# Designing a minibinder against L-rhamnose mutarotase

The target is bacterial L-rhamnose mutarotase.

Target sequence: MKRIAEIIRVKKDRLSEYVKLHNNIPDEVLVEIKKANISNYSIFLDKETLFAYFEYTGDDFERDMSRMAKSEIIKIWWRKTDLCQEPFLDRDQGDWWKKLEQVFLWSK

Starting binder sequence: MTLEEQKKLVEELKKDYENLKKVYKSKPPYPEYPLFRLLSNARWILEKLEKDPDMKDEKLKEQVKDLREKIEKVEKEMNQ

Modelled complex:
């Protein structure tokens, strides 16, 4: 299991749209996330910074994401959320969200 | 954006284009998620640079225009 934490900015003029999208997330999007071996997915907001956390239990993340990307509903969903977001310039090459370093884990 | 930031984004866009060409030269089926991310990154960079009121360098403007045309051509060909 991998624990992933990531940040991205939300565009100031699209913050309300971003929140509304997630209040009305289609069930099919949630089904596809579950099929991709993603669990405990949450997004927090501070000012214009979105903080996402999720856990991944699969063995090939890119393959699981590529399977999800075959869904036209998923691609439409990602285009809508991408339009609301503003990537950090110092993110890794090829990434949209900026990955955060885990500095502590306590799992009892 | 500053000129240094604009140049950094243009270099990132060039890398996106080179990676897009590599994906396109691979035979179908294309890796769907990397392709989606490359196109999303490229579109965001293009719009960011094209709408930047501080973009005054004519050479950079020409590079952005050329890169937009090249990326759109590859995307169109992949959708054939």
């Amino acid at each position: 299991m991998k624990r992933i934490a990531e940040i991205i900015r939300v565009k100031k003029d699209r913050l309300s749209e971003y929140v509304k999208l997630h209040n009305n997330i289609p069930d099919e999007v949630l089904v596809e996330i579950k099929k991709a071996n993603i669990s405990n997915y949450s997004i927090f907001l501070d000012k214009e910074t979105l903080f996402a956390y999720f856990e991944y239990t699969g063995d090939d993340f890119e393959r699981d994401m590529s399977r999800m990307a075959k869904s036209e509903i998923i691609k439409i969903w990602w285009r809508k959320t991408d339009l609301c977001q503003e990537p950090f310039l110092d993110r890794d090459q090829g990434d949209w969200w900026k990955k955060l370093e885990q500095v502590f884990l306590w799992s009892k | 954006m500053t000129l240094e930031e604009q140049k950094k984004l243009v270099e990132e866009l060039k890398k996106d284009y080179e990676n897009l060409k590599k994906v396109y030269k691979s035979k179908p089926p294309y890796p769907e998620y990397p392709l989606f991310r490359l196109l999303s990154n490229a579109r965001w960079i293009l719009e960011k640079l094209e709408k930047d009121p501080d973009m005054k360098d004519e050479k950079l403007k020409e590079q952005v225009k050329d890169l937009r045309e090249k990326i759109e051509k590859v995307e169109k060909e992949m959708n054939q």

All structures and binding outcomes described here are computed predictions, not measurements.

## E12Q+R37K

Predicted affinity holds level with E12Q+R37K, so the starting binder remains the template, the design against which variants are compared. In binder helix 1, Q12 gives up the salt bridge from E12 to target R91. In helix 2, R37 pairs with target D82 and lies against W96, whereas K37 pairs with target D95. New contacts from binder S40, N41 and W44 may offset the losses.

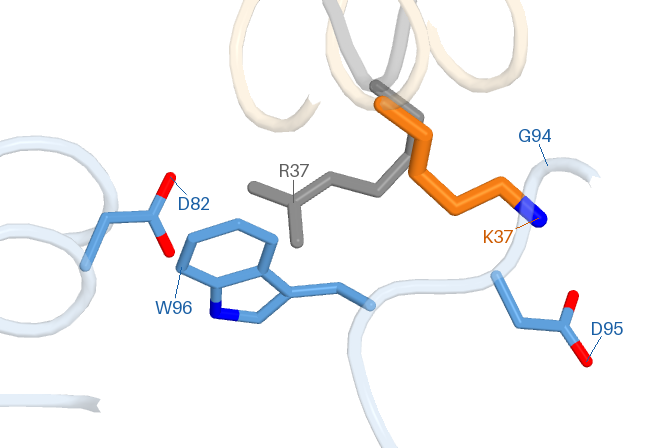
R37K near target D82, D95 and W96, with the old side chain gray, the new one orange and target residues blue. Here and below, any dashes link polar atoms that lie close in one sampled model; the text counts only contacts that most of the models share.

## D16Y

D16Y increases predicted affinity and becomes the template. The aspartate in helix 1 hydrogen-bonds to target Q93, while the tyrosine only grazes the loop residues R91, Q93 and G94. Binder L9, E12 and K15 also lose contacts, but S40 gains target W96 and N41 bonds to the target's D95 backbone. The benefit may therefore come from how helix 2 settles.

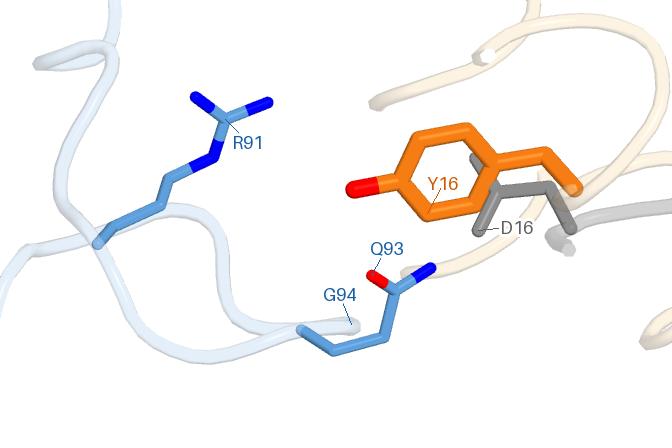
D16Y beside target R91, Q93 and G94.

## W44Y

W44Y is predicted to be harmless but no better, and is set aside. Like tryptophan, tyrosine at this helix 2 position hydrogen-bonds to target E86 and rests against P87 and W96, although it does not reach L89. Binder K48 loses its salt bridge to target E86, while binder E75 gains one to target R79. The smaller ring seems sufficient.

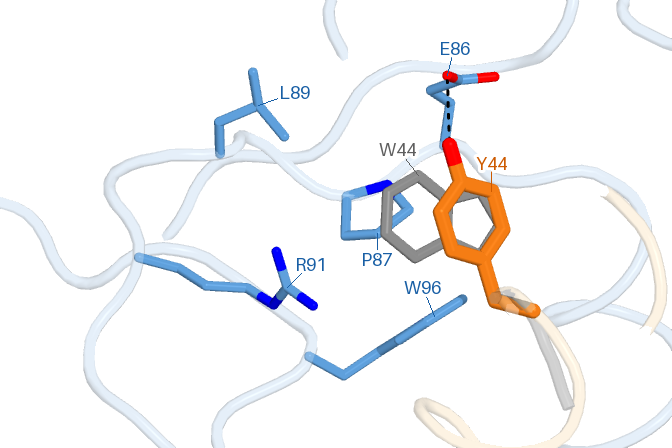
W44Y with target E86, P87, L89 and W96.

## Y33E

Predicted affinity decreases sharply with Y33E, which is discarded. Y33, in helix 2, lies against target M65, S66 and W78, and its backbone bonds to S66. Glutamate retains only M65, and neighboring binder P34 loses target E62. A charged side chain is probably a poor substitute for a ring on this largely nonpolar patch.

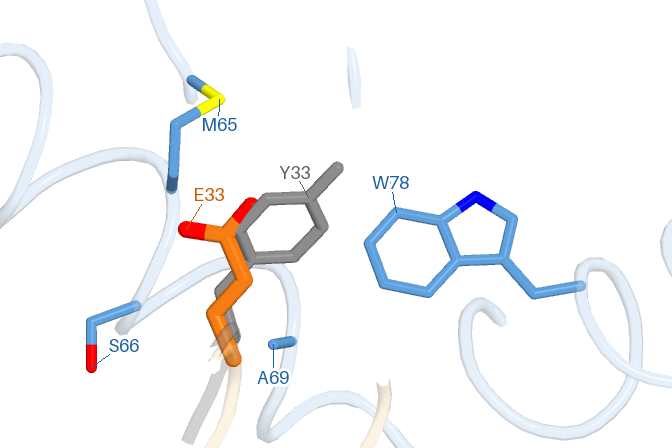
Y33E facing target M65, S66, A69 and W78.

## E32R+L38E

E32R+L38E is predicted to be very harmful and is dropped. In the template, binder E32 touches target S66 and K70, while L38 has no consistent partner. The variant cannot be placed reliably on the target, so its contacts are unknown. Arginine might repel target K70, or glutamate at 38 might unsettle the binder's fold; the two changes cannot be separated.

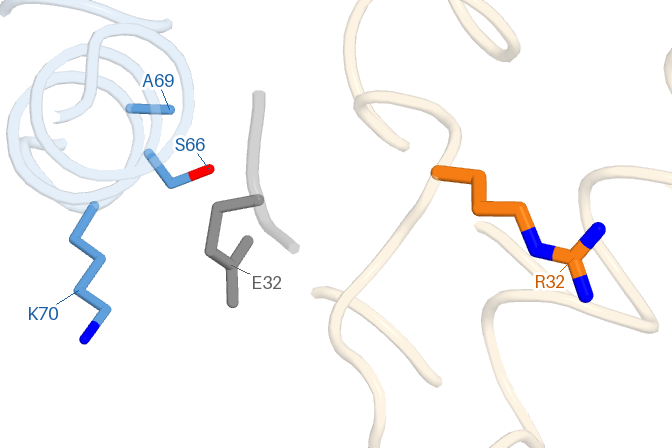
E32R near target S66, A69 and K70, with the variant overlaid on the earlier design's pose.

## Q6L+W44Y

Q6L+W44Y leaves predicted affinity about the same, and the template stands. Binder position 6 stays clear of the target as either glutamine or leucine. Y44 again lies against target E86, P87 and W96, this time without the hydrogen bond, which suggests that the ring's packing matters more than that bond.

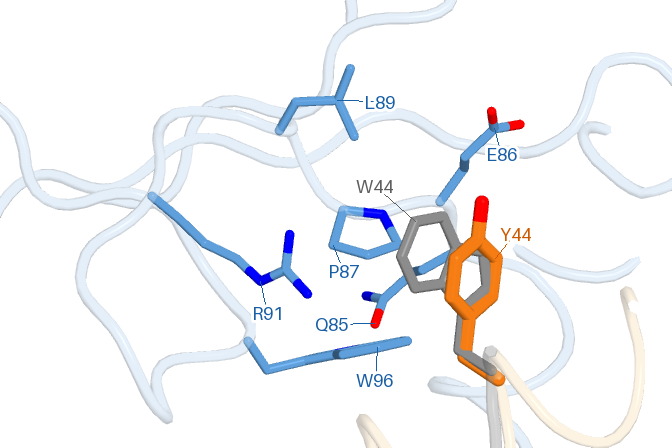
W44Y among target E86, P87, L89 and W96.

## F36Y

The prediction for F36Y is neutral, so it is not kept. F36, in helix 2, sits against target K75, W78 and R79. Tyrosine retains W78 and hydrogen-bonds to D82, while binder S40 loses its own bond to D82 and its contact with target W96. The added hydroxyl seems to trade one interaction for another.

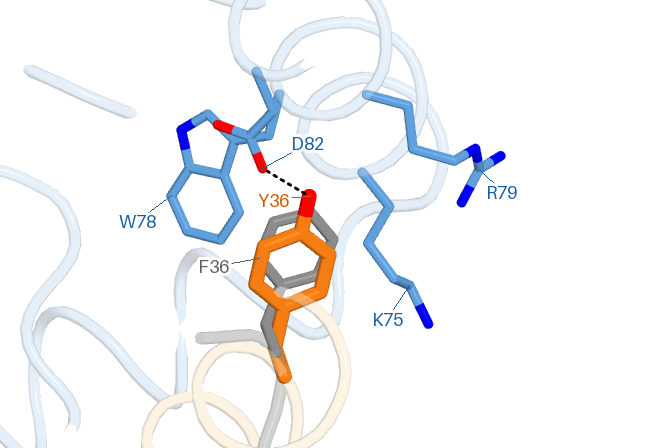
F36Y with target K75, W78, R79 and D82.

## N19E+K76E

N19E+K76E has no clear effect on predicted affinity and is left behind. Binder N19 only brushes target Q93, and E19 has no lasting contact. Position 76, in helix 3, is away from the target before and after, which probably explains why its charge can be reversed.

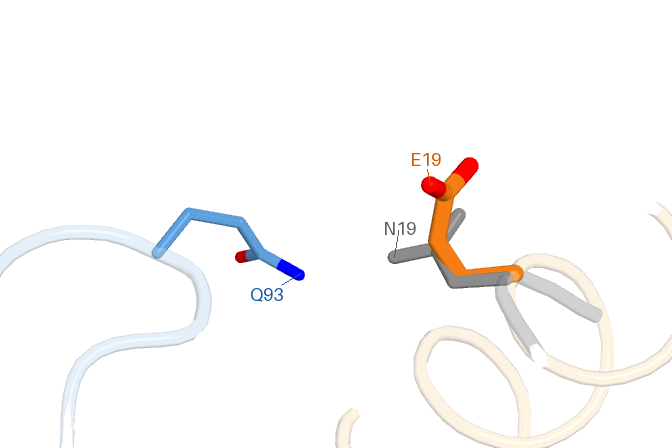
N19E near target Q93.

## Y16E+W44F

A large decrease in predicted affinity follows Y16E+W44F, and the template is retained. No dependable pose emerges. The variant removes the tyrosine introduced at binder position 16 and leaves the ring at 44 unable to hydrogen-bond to target E86. Since earlier designs keep their poses with an acid at 16 or without that bond, neither loss readily explains the size of the drop.

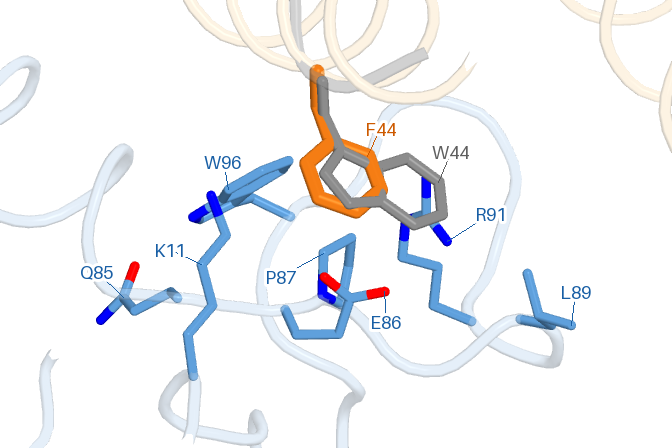
W44F near target E86, P87 and W96, with the variant overlaid on the earlier design's pose.

## P31N+W44Y

P31N+W44Y is predicted to be helpful, and both changes join D16Y in the template. Y44 keeps the E86 hydrogen bond and contacts with target P87 and W96. N31, early in helix 2, touches the target as lightly as proline does, but adjacent binder Y30 now engages target E62, R63 and S66. W44Y alone is neutral, so removing proline may let this end of the helix adjust, although the gain could require both changes.

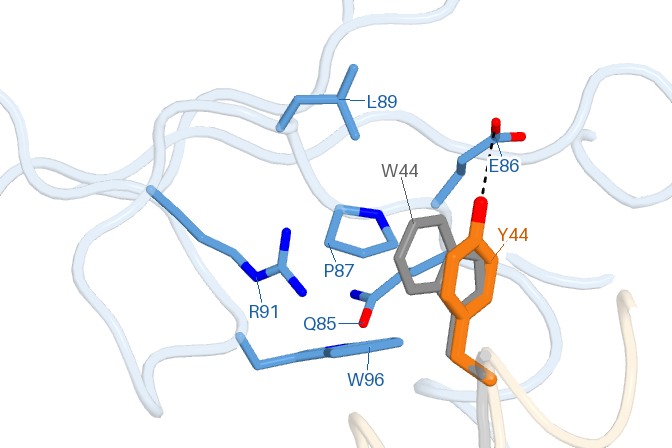
W44Y alongside target E86, P87, L89 and W96.

## R37S

With R37S, predicted affinity decreases steeply, and the change is rejected. Serine hydrogen-bonds to the target backbone at G94 and W96 but gives up the D82 salt bridge and the packing against W96. Binder Y30 and E32 lose contacts too. A short, neutral side chain apparently cannot replace arginine's reach and charge.

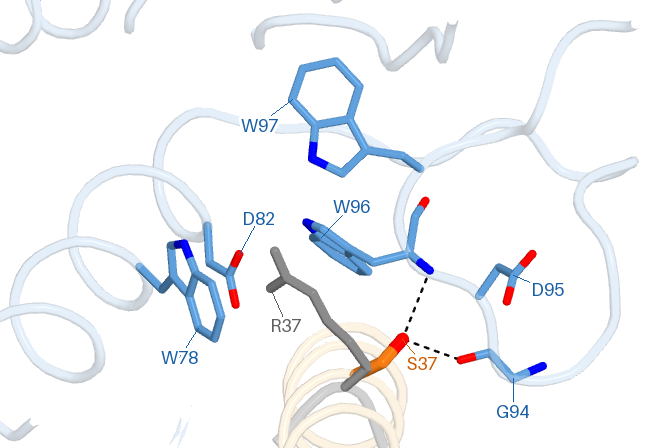
R37S with target D82, G94, D95 and W96.

## N19L+E75Y

N19L+E75Y is predicted to be strongly harmful and is not adopted. The variant's position on the target is uncertain. Binder N19 has only a glancing contact with target Q93, whereas binder E75, in helix 3, forms a salt bridge with target R79. Losing that charge pair is a plausible cause, but the leucine may also contribute.

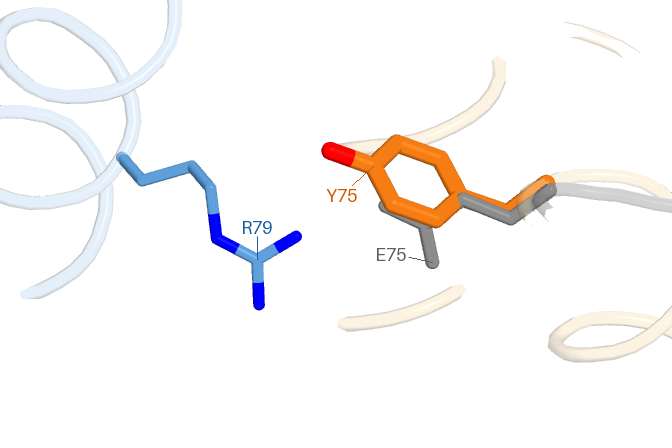
E75Y near target R79, with the variant overlaid on the earlier design's pose.

## R37K+L38S

Predicted affinity falls far below the template's with R37K+L38S, which is discarded. K37 pairs with target E62 and D95 instead of D82 and loses W96, while S38 drops leucine's faint contact with target G94. Binder Y30 and Y33 also lose contacts. Lysine is tolerated in E12Q+R37K, so the damage may come from L38S, the combination or the different template.

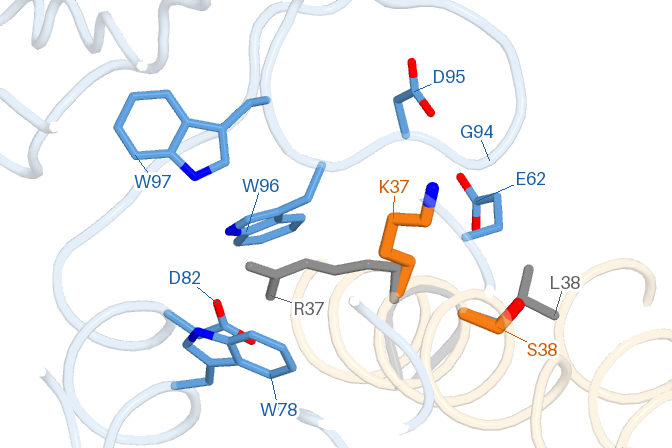
R37K+L38S with target E62, D82, G94, D95 and W96.

## N19E

On its own, N19E is predicted to be harmless, and the template is unchanged. Glutamate again loses the marginal contact with target Q93, which appears to contribute little.

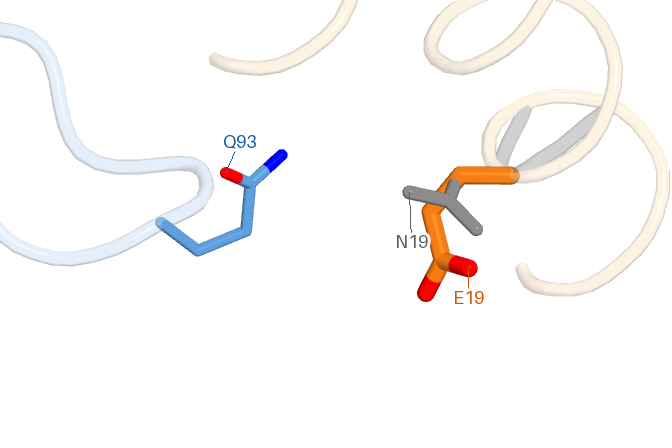
N19E beside target Q93.

## Y30G

Y30G makes little difference to predicted affinity and is not carried forward. Binder Y30 hydrogen-bonds to target D60 and lies against E62 and R63. Glycine loses all of this but keeps the backbone hydrogen bond to target S66, so the main chain may matter more here than the ring.

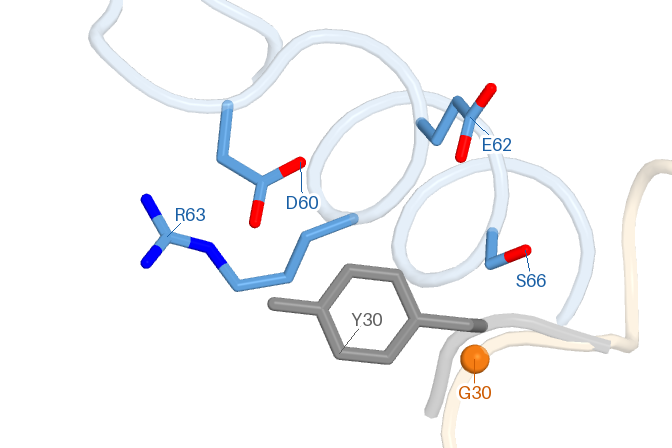
Y30G with target D60, E62, R63 and S66.

## F36Y+R37M

F36Y+R37M decreases predicted affinity, so the template stays. Y36 again contacts target W78 and bonds to D82. M37 touches target D95 but has neither the D82 salt bridge nor the W96 contact. Because F36Y is neutral on an earlier template, the lost charge at 37 is the likelier cause.

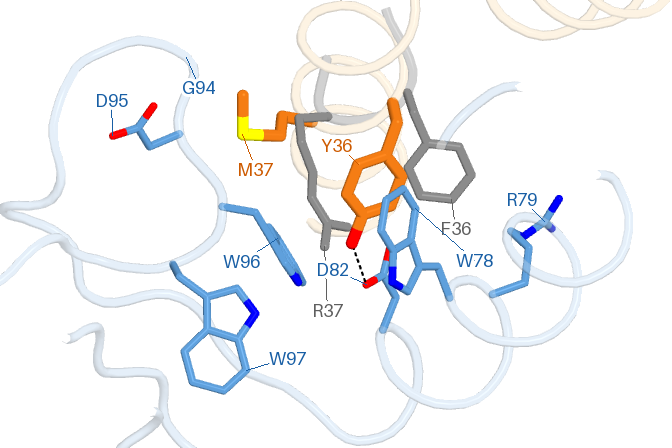
F36Y+R37M with target W78, R79, D82, D95 and W96.

## The resulting design

The best design carries D16Y+P31N+W44Y. Its predicted affinity is far higher than the starting binder's, and its interface is modelled with confidence.

Final binder sequence: MTLEEQKKLVEELKKYYENLKKVYKSKPPYNEYPLFRLLSNARYILEKLEKDPDMKDEKLKEQVKDLREKIEKVEKEMNQ

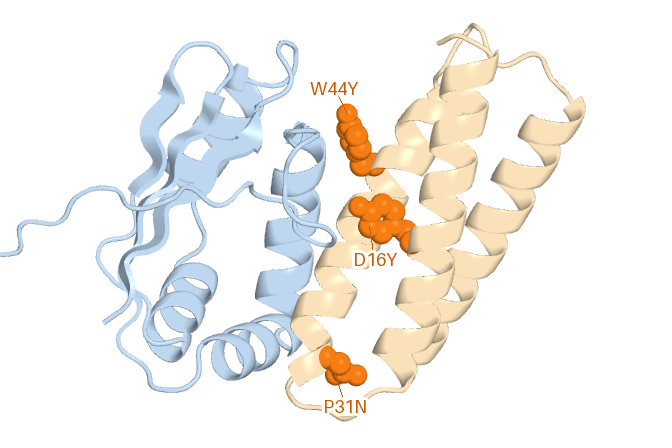
The final complex, with the target pale blue, the binder pale orange and side chains that differ from the start as orange spheres.

## What this target wants from a binder

The predictions favor an interface carried by binder helix 2, with aromatic rings at 33, 36 and 44. Y33 covers target M65, S66, A69 and W78. Phenylalanine or tyrosine at 36 meets target W78, and tryptophan or tyrosine at 44 meets target E86, P87 and W96.

Position 37 favors a long, positive side chain, most dependably arginine, which reaches target D82 and W96. Binder S40 and N41 add hydrogen bonds nearby, and the binder backbone around 29 to 33 bonds to target S66. Binder E47 and E75 complement target K11 and R79.

Tyrosine at 16 is favored despite little direct contact, as is asparagine at 31 together with Y44. Positions 6, 19, 30 and 76 tolerate Q6L, N19E, Y30G and K76E without predicted gain.

The predictions argue most clearly against glutamate at 33 and serine at 37, and probably against methionine at 37. Both variants that put a polar residue at 38 fare very poorly, as do Y16E+W44F and N19L+E75Y, but in these pairs the responsible change remains unresolved.